Substitutions in a minibinder against a DUF218 domain-containing protein

The target is a DUF218 domain-containing protein from Microbacterium.

Target sequence: MRPLGWMPWLAAAGAAVLAFGEVQAWRTSRRAYPASPTIGPTDGRDVVLVLGFRSREDGRLNALQAWRTRIAVRSAPPAPGALFVFSGGTVRGSEPEAVVMARHATLRLGVEPDAVAIEAAAESTRENLSFSLPWLREARTIRIASNTAHAHRARGYLRELDPRLWERLRRTRDFRPLELGPLRLALTFYDAVAARSAGRAAAMAAANRPVEGARARTGADDGAFAGGQRSGATDA

Starting binder sequence: MLEKFIEFFIEFMRLLFEMFKIYLRDNNSGGSNGSLVKEMGDVLEEMFELHEKFLQALDEEFEEEEEEEE

Here is the predicted structure of the unmutated complex.
């Protein structure tokens, strides 16, 4: 039995798509960092800011929360040890995202309880950064742990918020070759929808200061309020 | 091994198609349905769980092969 003439081309196309996805993720993981990073206070901690993701409806750990936490732990410097700042508010039930993720880090990933800080009020990526400023200002270095595209957006937000803190950024291990395999495509769809939600929130904020004609299209008071408001849509 | 890969592939493609449908609904809605981020997050969680189960199955197979080389 000999193969059909098109089967090698299908295999090559699939490999090219996966390779393209890997290269794009690698590029994204390296972007928005200072060319000459600085160091903060000498006696400061190396801070890893872990961005929250919504918990399951029953309050249990979400797989994305677990993965972001693993990224945070593997990105931390080995000694003298990092301070993990988990940031994210209450989605449902009685527990903030930050608490759920921090519990996973301490119970399953070997993080010492005194290496954990909780920021439990943030409902957006911008709030993750602004409400974590007390820890970021005192940080010797700053790492932002999340999936690649989300962490990239957060680095941009940090630069807008405080360029001197942005200059303390260090790379994380949010990209490992082939780690996601075909999951790369799944994240592309998620990140596209999440980015649109974040864009609507930014447009709403801009409209509250000066009036923008294009924003007034029909449906402006849409589901971004439900999806990006608080409860589990911190990526927006 | 081959059977586990086929099972993973079939379920993965099903879930990926679900994500594509949600993406199209979000694209067609003009951003009026914020619940689509939550729906997308649910499917993404299932894909991560499926992927982790598959990696665990591969690790178990490699451990068995190492033991048998002796």
């Amino acid at each position: 039995m000999r193969p059909l003439g098109w089967m090698p081309w299908l295999a090559a196309a699939g490999a090219a798509v996966l390779a393209f996805g890997e290269v794009q993720a690698w590029r994204t993981s390296r972007r928005a960092y200072p060319a000459s990073p600085t160091i903060g206070p000498t006696d400061g901690r190396d801070v890893v800011l872990v961005l929250g993701f919504r918990s399951r409806e029953d309050g249990r750990l979400n797989a994305l929360q677990a993965w972001r936490t693993r990224i945070a732990v593997r990105s931390a410097p080995p000694a003298p040890g990092a301070l993990f700042v988990f940031s994210g508010g209450t989605v449902r039930g009685s527990e903030p995202e930050a608490v759920v993720m921090a519990r996973h880090a301490t119970l399953r990933l070997g993080v010492e309880p005194d290496a954990v800080a909780i920021e439990a009020a943030a409902e957006s990526t911008r709030e993750n950064l602004s409400f974590s400023l007390p820890w970021l200002r005192e940080a010797r270095t700053i790492r932002i742990a999340s999936n690649t595209a989300h962490a990239h957006r957060a680095r941009g937000y940090l630069r807008e918020l405080d360029p001197r803190l942005w200059e303390r950024l260090r790379r994380t291990r949010d990209f490992r070759p082939l780690e996601l395999g075909p999951l790369r495509l799944a994240l592309t769809f998620y990140d596209a929808v999440a980015a649109r939600s974040a864009g609507r929130a930014a447009a709403m904020a801009a409209a509250n200061r000066p009036v923008e004609g294009a924003r007034a299209r029909t449906g402006a008071d849409d589901g971004a309020f439900a999806g990006g408001q608080r409860s589990g849509a911190t990526d927006a | 091994m081959l059977e586990k890969f086929i099972e993973f592939f079939i379920e993965f493609m099903r879930l990926l198609f679900e994500m594509f449908k949600i993406y199209l609904r979000d694209n067609n809605s003009g951003g009026s349905n914020g619940s689509l981020v939550k729906e997308m997050g649910d499917v993404l969680e299932e894909m991560f769980e499926l992927h982790e189960k598959f990696l665990q199955a591969l690790d178990e197979e490699f451990e068995e092969e190492e033991e048998e080389e002796e």

All structures and outcomes here are computed predictions rather than measurements, so real binding may differ.

Candidate 1. Modeling suggests that with F48V the binder keeps about the affinity of the starting design, our initial baseline. Phe48, on the binder's second helix, lies against the target's Ala63, Leu64, Trp67, Leu183 and Leu187. Valine reaches only Leu64 and Leu183, while binder Gly41 picks up a backbone hydrogen bond to target Arg54. A smaller hydrophobic group apparently suffices here, but it offers no advantage, so Phe48 stays.

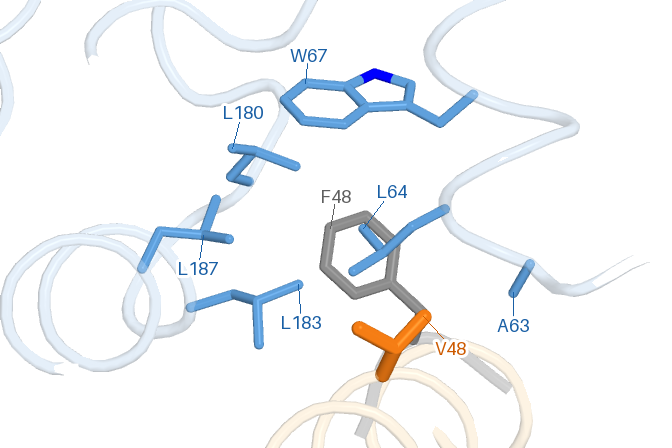
F48V, with the old side chain in gray, the new one in orange, and target residues including Leu64, Trp67 and Leu183 in blue. Throughout, dashed lines are the polar contacts of just the one model drawn; the discussion ignores those that don't recur across predictions.

Candidate 2. My guess from the prediction is that K38R leaves binding essentially unchanged. This second-helix residue hydrogen-bonds to target Arg54 through the backbone, which lysine and arginine do equally well. Binder Phe48 slips away from target Leu187 at no evident cost, and the substitution is not kept.

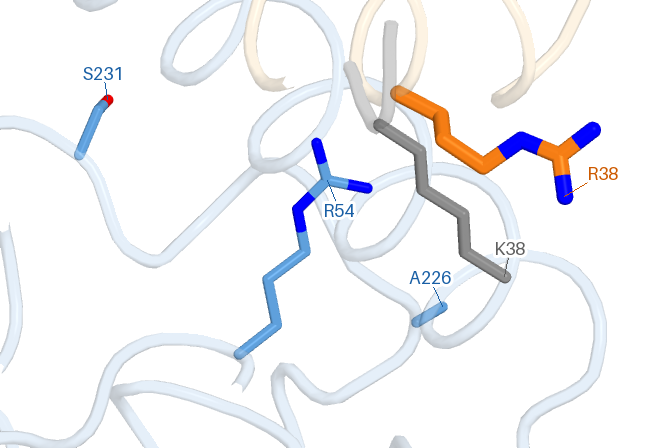
K38R beside target Arg54, Ala226 and Ser231.

Candidate 3. Judged against the baseline, M19K is predicted to bind far more weakly. Met19, on the first helix, rests against the target's Ala186, Phe189 and Tyr190. The lysine variant cannot be placed on the target with confidence, so there are no new contacts to read. I suspect the cost comes from burying a charge in a largely nonpolar patch. Met19 stays.

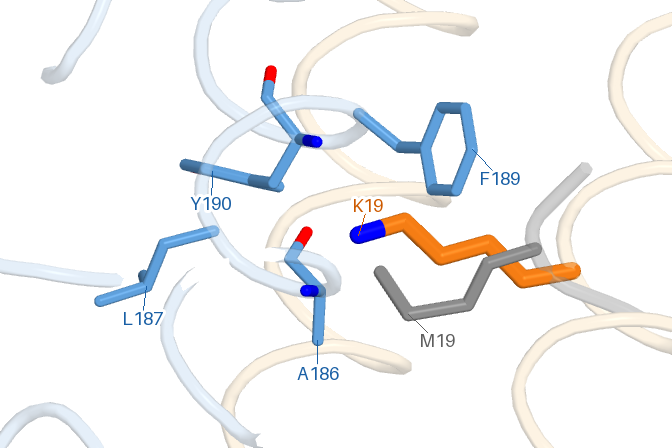
M19K superimposed on the earlier design's pose, with target Ala186, Leu187, Phe189 and Tyr190.

Candidate 4. The change is E52D, and the predicted hold on the target is neither tighter nor looser. Glu52, on the second helix, has no stable partner in this baseline, and the shorter aspartate only grazes target Ala63. With the charge preserved, there seems little to gain or lose, and glutamate remains.

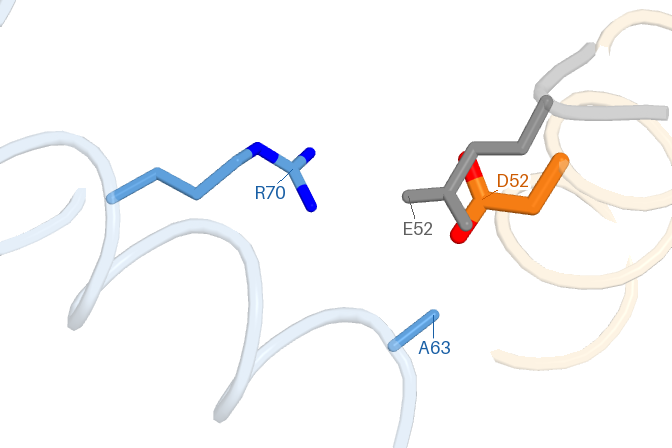
E52D near target Ala63 and Arg70.

Candidate 5. Modeling suggests that the binder retains its affinity with D26S. Asp26, on the first helix, touches target Val193 and forms a salt bridge with Arg196. Serine keeps the Val193 contact, hydrogen-bonds to Arg196 and adds a backbone hydrogen bond to target Arg200. Binder Asn33 also engages the target's Ser197 and Arg200. These additions may offset the lost salt bridge, and the baseline stands.

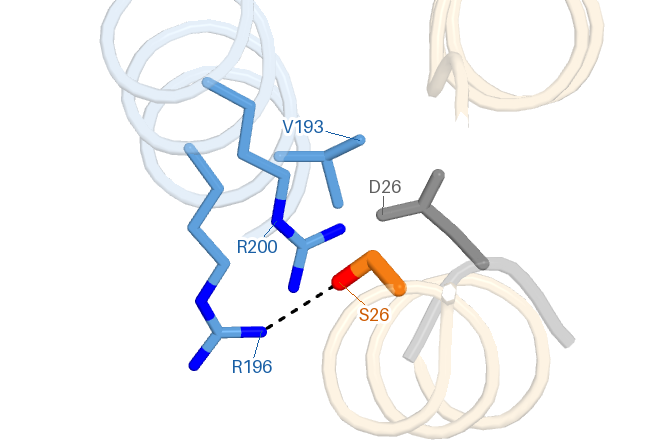
D26S with target Val193, Arg196 and Arg200.

Candidate 6. I expect H51F to leave binding much as it is. His51, on the second helix, leans on target Leu183, and phenylalanine extends that contact to Pro182. Meanwhile binder Phe48 loses touch with target Leu187, so packing may simply be redistributed. The histidine is retained.

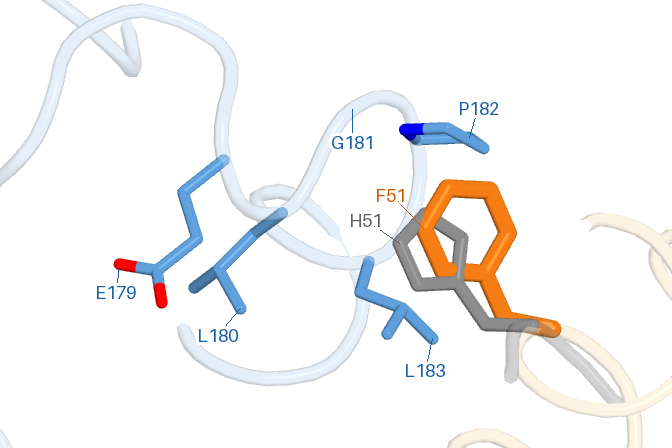
H51F alongside the target segment from Glu179 to Leu183.

Candidate 7. Against the baseline, G34S brings no appreciable change in predicted binding. Gly34, on the second helix, makes no persistent contact, and serine merely brushes the target's Gly227, Gly228 and Gln229. Binder Leu16 also gives up its contact with target Ala186. The position looks peripheral, and it stays glycine.

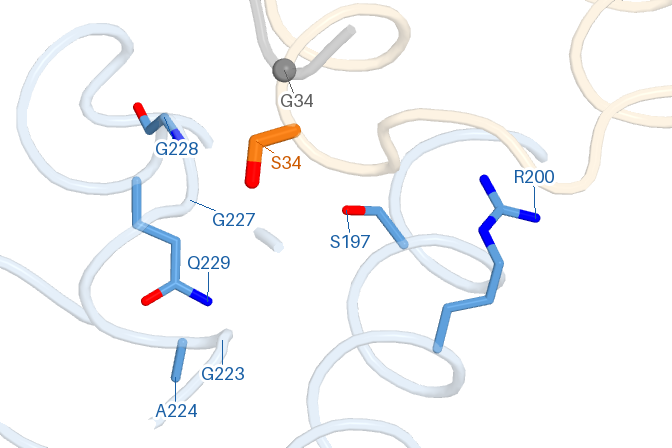
G34S with target residues including Gly227, Gly228 and Gln229.

Candidate 8. The substitution is F20Y, and the modelled grip is about the same. Either ring at this first-helix position sits against target Phe189, so the hydroxyl appears to be tolerated without adding anything. Binder Val37 gains a contact with target Ser197, and binder Gly41 a backbone hydrogen bond to target Arg54, but neither shows up as a benefit. Phe20 stays.

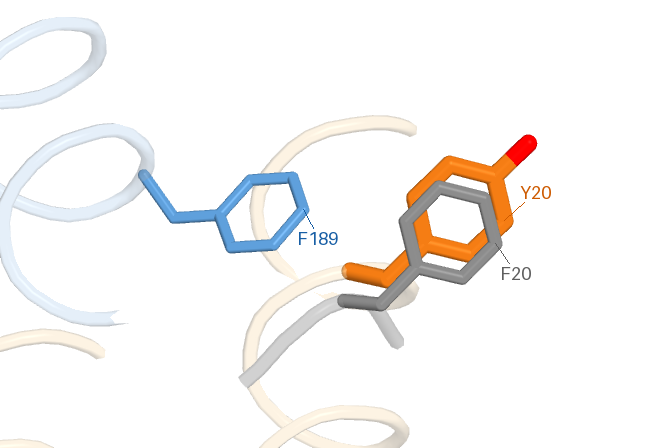
F20Y next to target Phe189.

Candidate 9. Modeling suggests that the binder loses affinity with M40W. Met40, on the second helix, fits against the target's Phe189, Tyr190 and Val193. With tryptophan, no reliable bound arrangement emerges. A plausible reading is that flexible methionine conforms to a space that a broad, rigid indole cannot fit. The substitution is dropped.

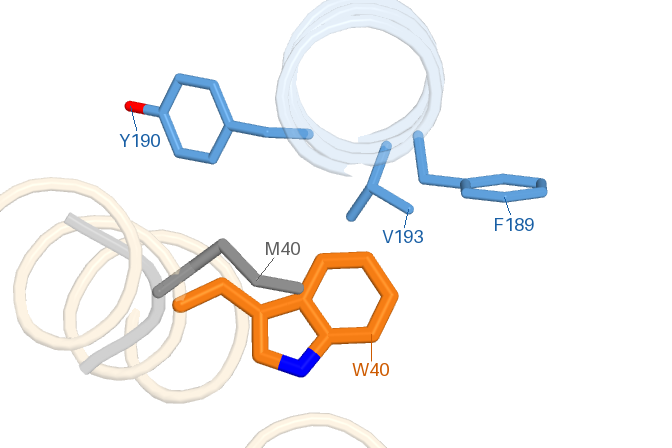
M40W with target Phe189, Tyr190 and Val193.

Candidate 10. My reading of the prediction is that S32T makes little difference to binding. Ser32 sits in the binder's connecting loop without a lasting target contact, and threonine only just reaches target Arg200. An extra methyl group probably buries very little out here, and serine is kept.

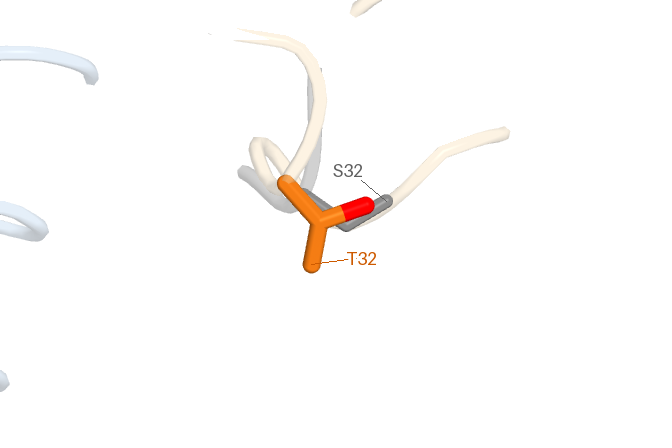
S32T with the old binder superimposed on the new pose, and no target residue near enough to draw.

Candidate 11. Compared with the baseline, M40F gives greatly diminished predicted binding. Methionine's packing against target Phe189, Tyr190 and Val193 gives way to a complex too uncertain to interpret. Phenylalanine and tryptophan both fare badly, which suggests that hydrophobicity is not enough and that shape or flexibility matters. Size alone cannot explain why the smaller ring does worse. Met40 remains.

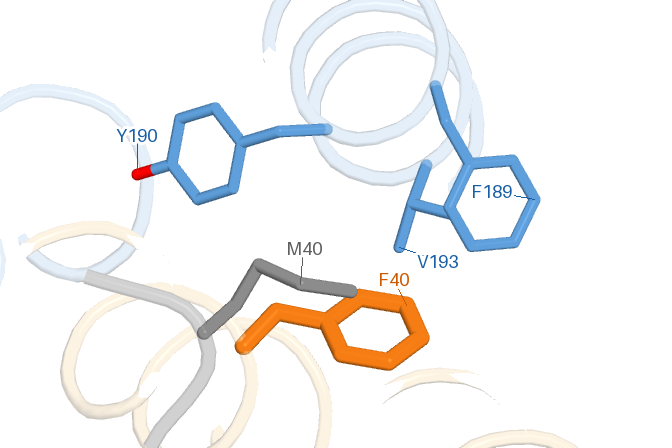
M40F with target Phe189, Tyr190 and Val193.

Candidate 12. The change is L16P, and the predicted hold is far looser. Leu16, within the first helix, contacts the target's Leu185, Ala186 and Phe189, whereas the proline variant has no trustworthy placement. Proline removes much of the side chain's reach and lacks the amide hydrogen a helix needs. Either could be responsible, and this candidate cannot separate them. Leucine stays.

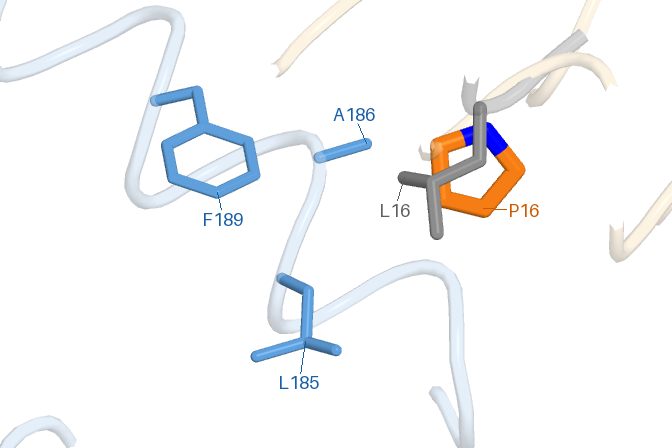
L16P with target Leu185, Ala186 and Phe189.

Candidate 13. Modeling suggests a large loss of affinity with F48K. Phenylalanine covers the hydrophobic patch around target Leu64, Trp67 and Leu183, and with lysine the binder's position becomes uncertain. Since valine is tolerated here, losing the ring is unlikely to be the whole problem. More probably, the patch cannot accommodate a charged group. The baseline keeps Phe48.

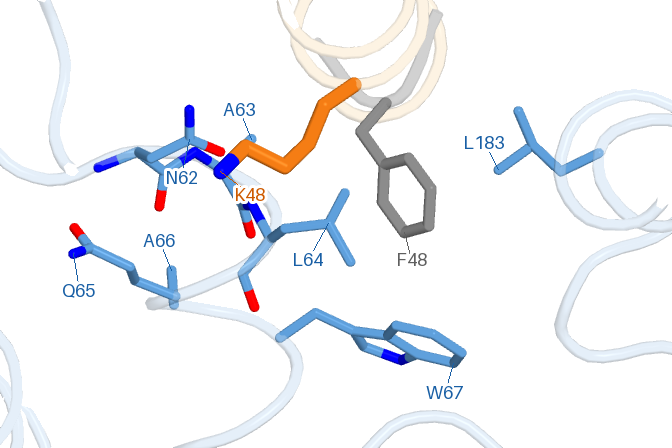
F48K superimposed on the earlier design's pose, with target Asn62 through Trp67 and Leu183.

Candidate 14. I expect E45V to strengthen binding greatly. Glu45, on the second helix, lies against target Asn62 and hydrogen-bonds to it. Valine gives up that bond, keeps the packing and reaches target Phe53, while binder Lys38 now also rests against target Arg54. I infer that a compact nonpolar group suits this spot beside an aromatic ring better than a carboxylate, which is costly to strip of water. E45V is carried forward into a new baseline.

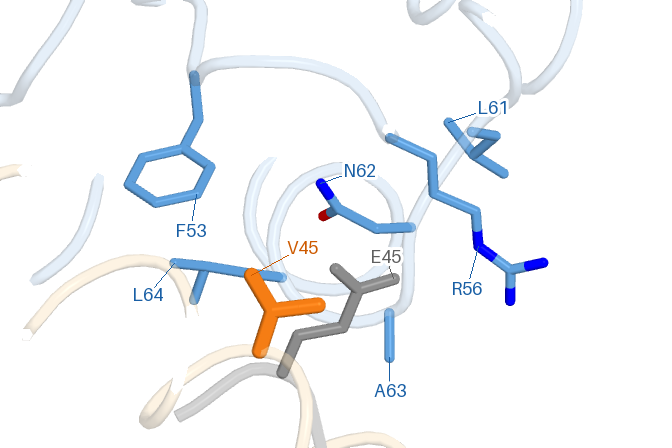
E45V with target residues including Phe53, Arg56 and Asn62.

Candidate 15. Judged against the baseline carrying Val45, M47A confers improved predicted binding. Met47, on the second helix, contacts target Ala186, whereas alanine only skims that residue and Leu183. Binder Met19 also loses its contact with target Tyr190. The contacts therefore do not explain the gain. M47A joins E45V in the baseline.

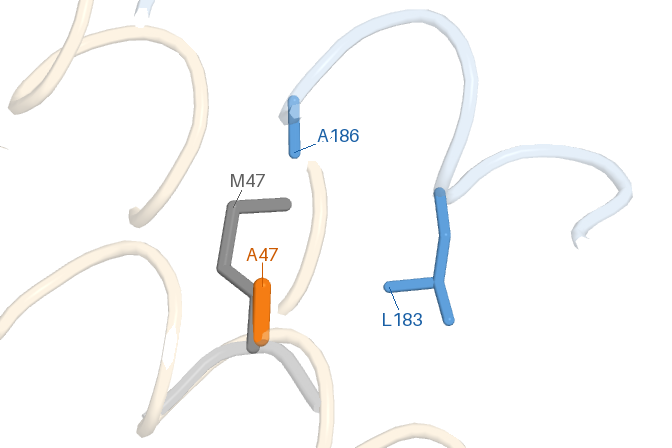
M47A near target Leu183 and Ala186.

Candidate 16. The substitution is V37K, and the computed hold hardly shifts. In this baseline Val37, on the second helix, touches the target's Val193 and Ala194. Lysine keeps Ala194 and trades Val193 for Asp235 and Ala236 at the end of the target chain. Its charge may be tolerated because it can reach more polar surroundings. Valine is retained.

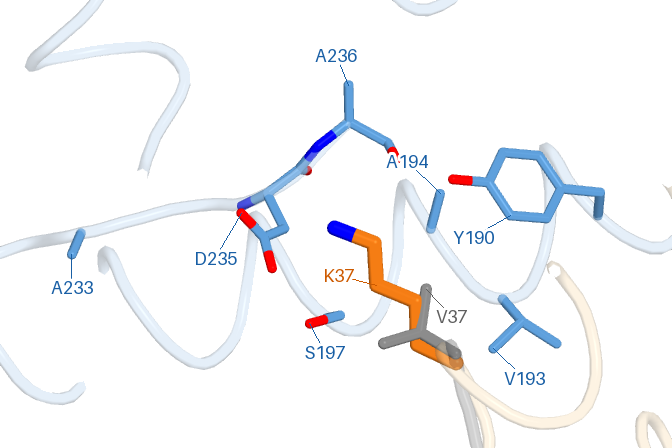
V37K with target residues including Val193, Ala194, Asp235 and Ala236.

Candidate 17. Modeling suggests that the binder loses affinity with V45N. Asparagine still lies against target Asn62 and adds a hydrogen bond to the backbone of Ala63, but valine's contact with Phe53 disappears. Binder Glu49 also stops packing against target Ala63, and binder Glu52 loses the salt bridge it makes to target Arg70 in this baseline. As with glutamate, a hydrogen bond seems a poor exchange for nonpolar contact, although the neighboring losses may contribute. Val45 stays.

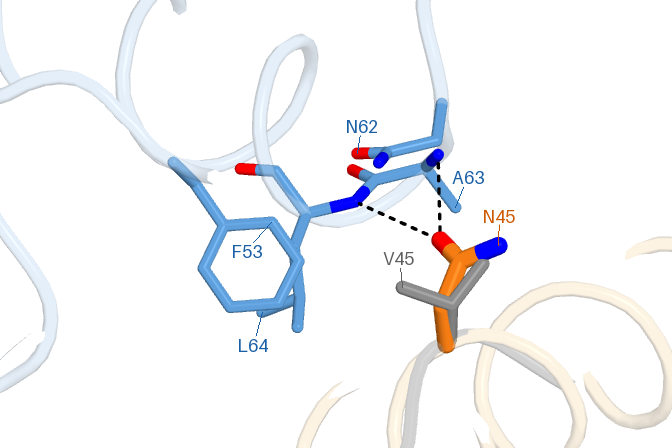
V45N with target Phe53, Asn62, Ala63 and Leu64.

The best design overall carries E45V and M47A. It is predicted to bind far better than the starting design, and its interface is modelled with confidence.

Final binder sequence: MLEKFIEFFIEFMRLLFEMFKIYLRDNNSGGSNGSLVKEMGDVLVEAFELHEKFLQALDEEFEEEEEEEE

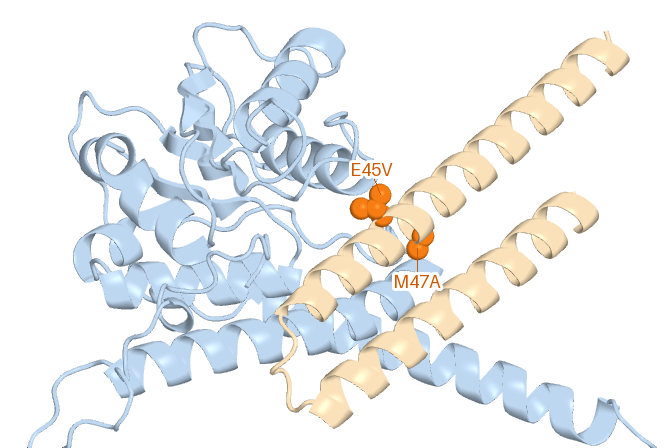
The whole final complex, with the target in pale blue, the binder in pale orange, and the side chains changed by E45V and M47A as orange spheres.

The predictions favor a binder whose two helices present well-fitted nonpolar side chains to the target's hydrophobic surface. Binder Leu16, Met19 and Met40 appear to carry the interface around target Ala186, Phe189, Tyr190 and Val193, with binder Phe20, Tyr23 and Leu44 packed alongside. Position 48 wants a hydrophobic group against target Leu64 and Leu183, and either phenylalanine or valine serves. At position 45, valine reaching target Phe53 is preferred to either polar residue tried. With Val45 in place, alanine is favored over methionine at position 47, for reasons that remain unclear.

Around this core, binder Asp26, Asp42, Glu49 and Glu52 form modelled salt bridges with target arginines, though none is shown to be essential and serine does as well at position 26. The substitutions tried at binder positions 20, 32, 34, 37, 38, 51 and 52 likewise change little. What the predictions disfavor is lysine at positions 19 or 48, an aromatic ring at 40, proline at 16, and a polar side chain in place of Val45.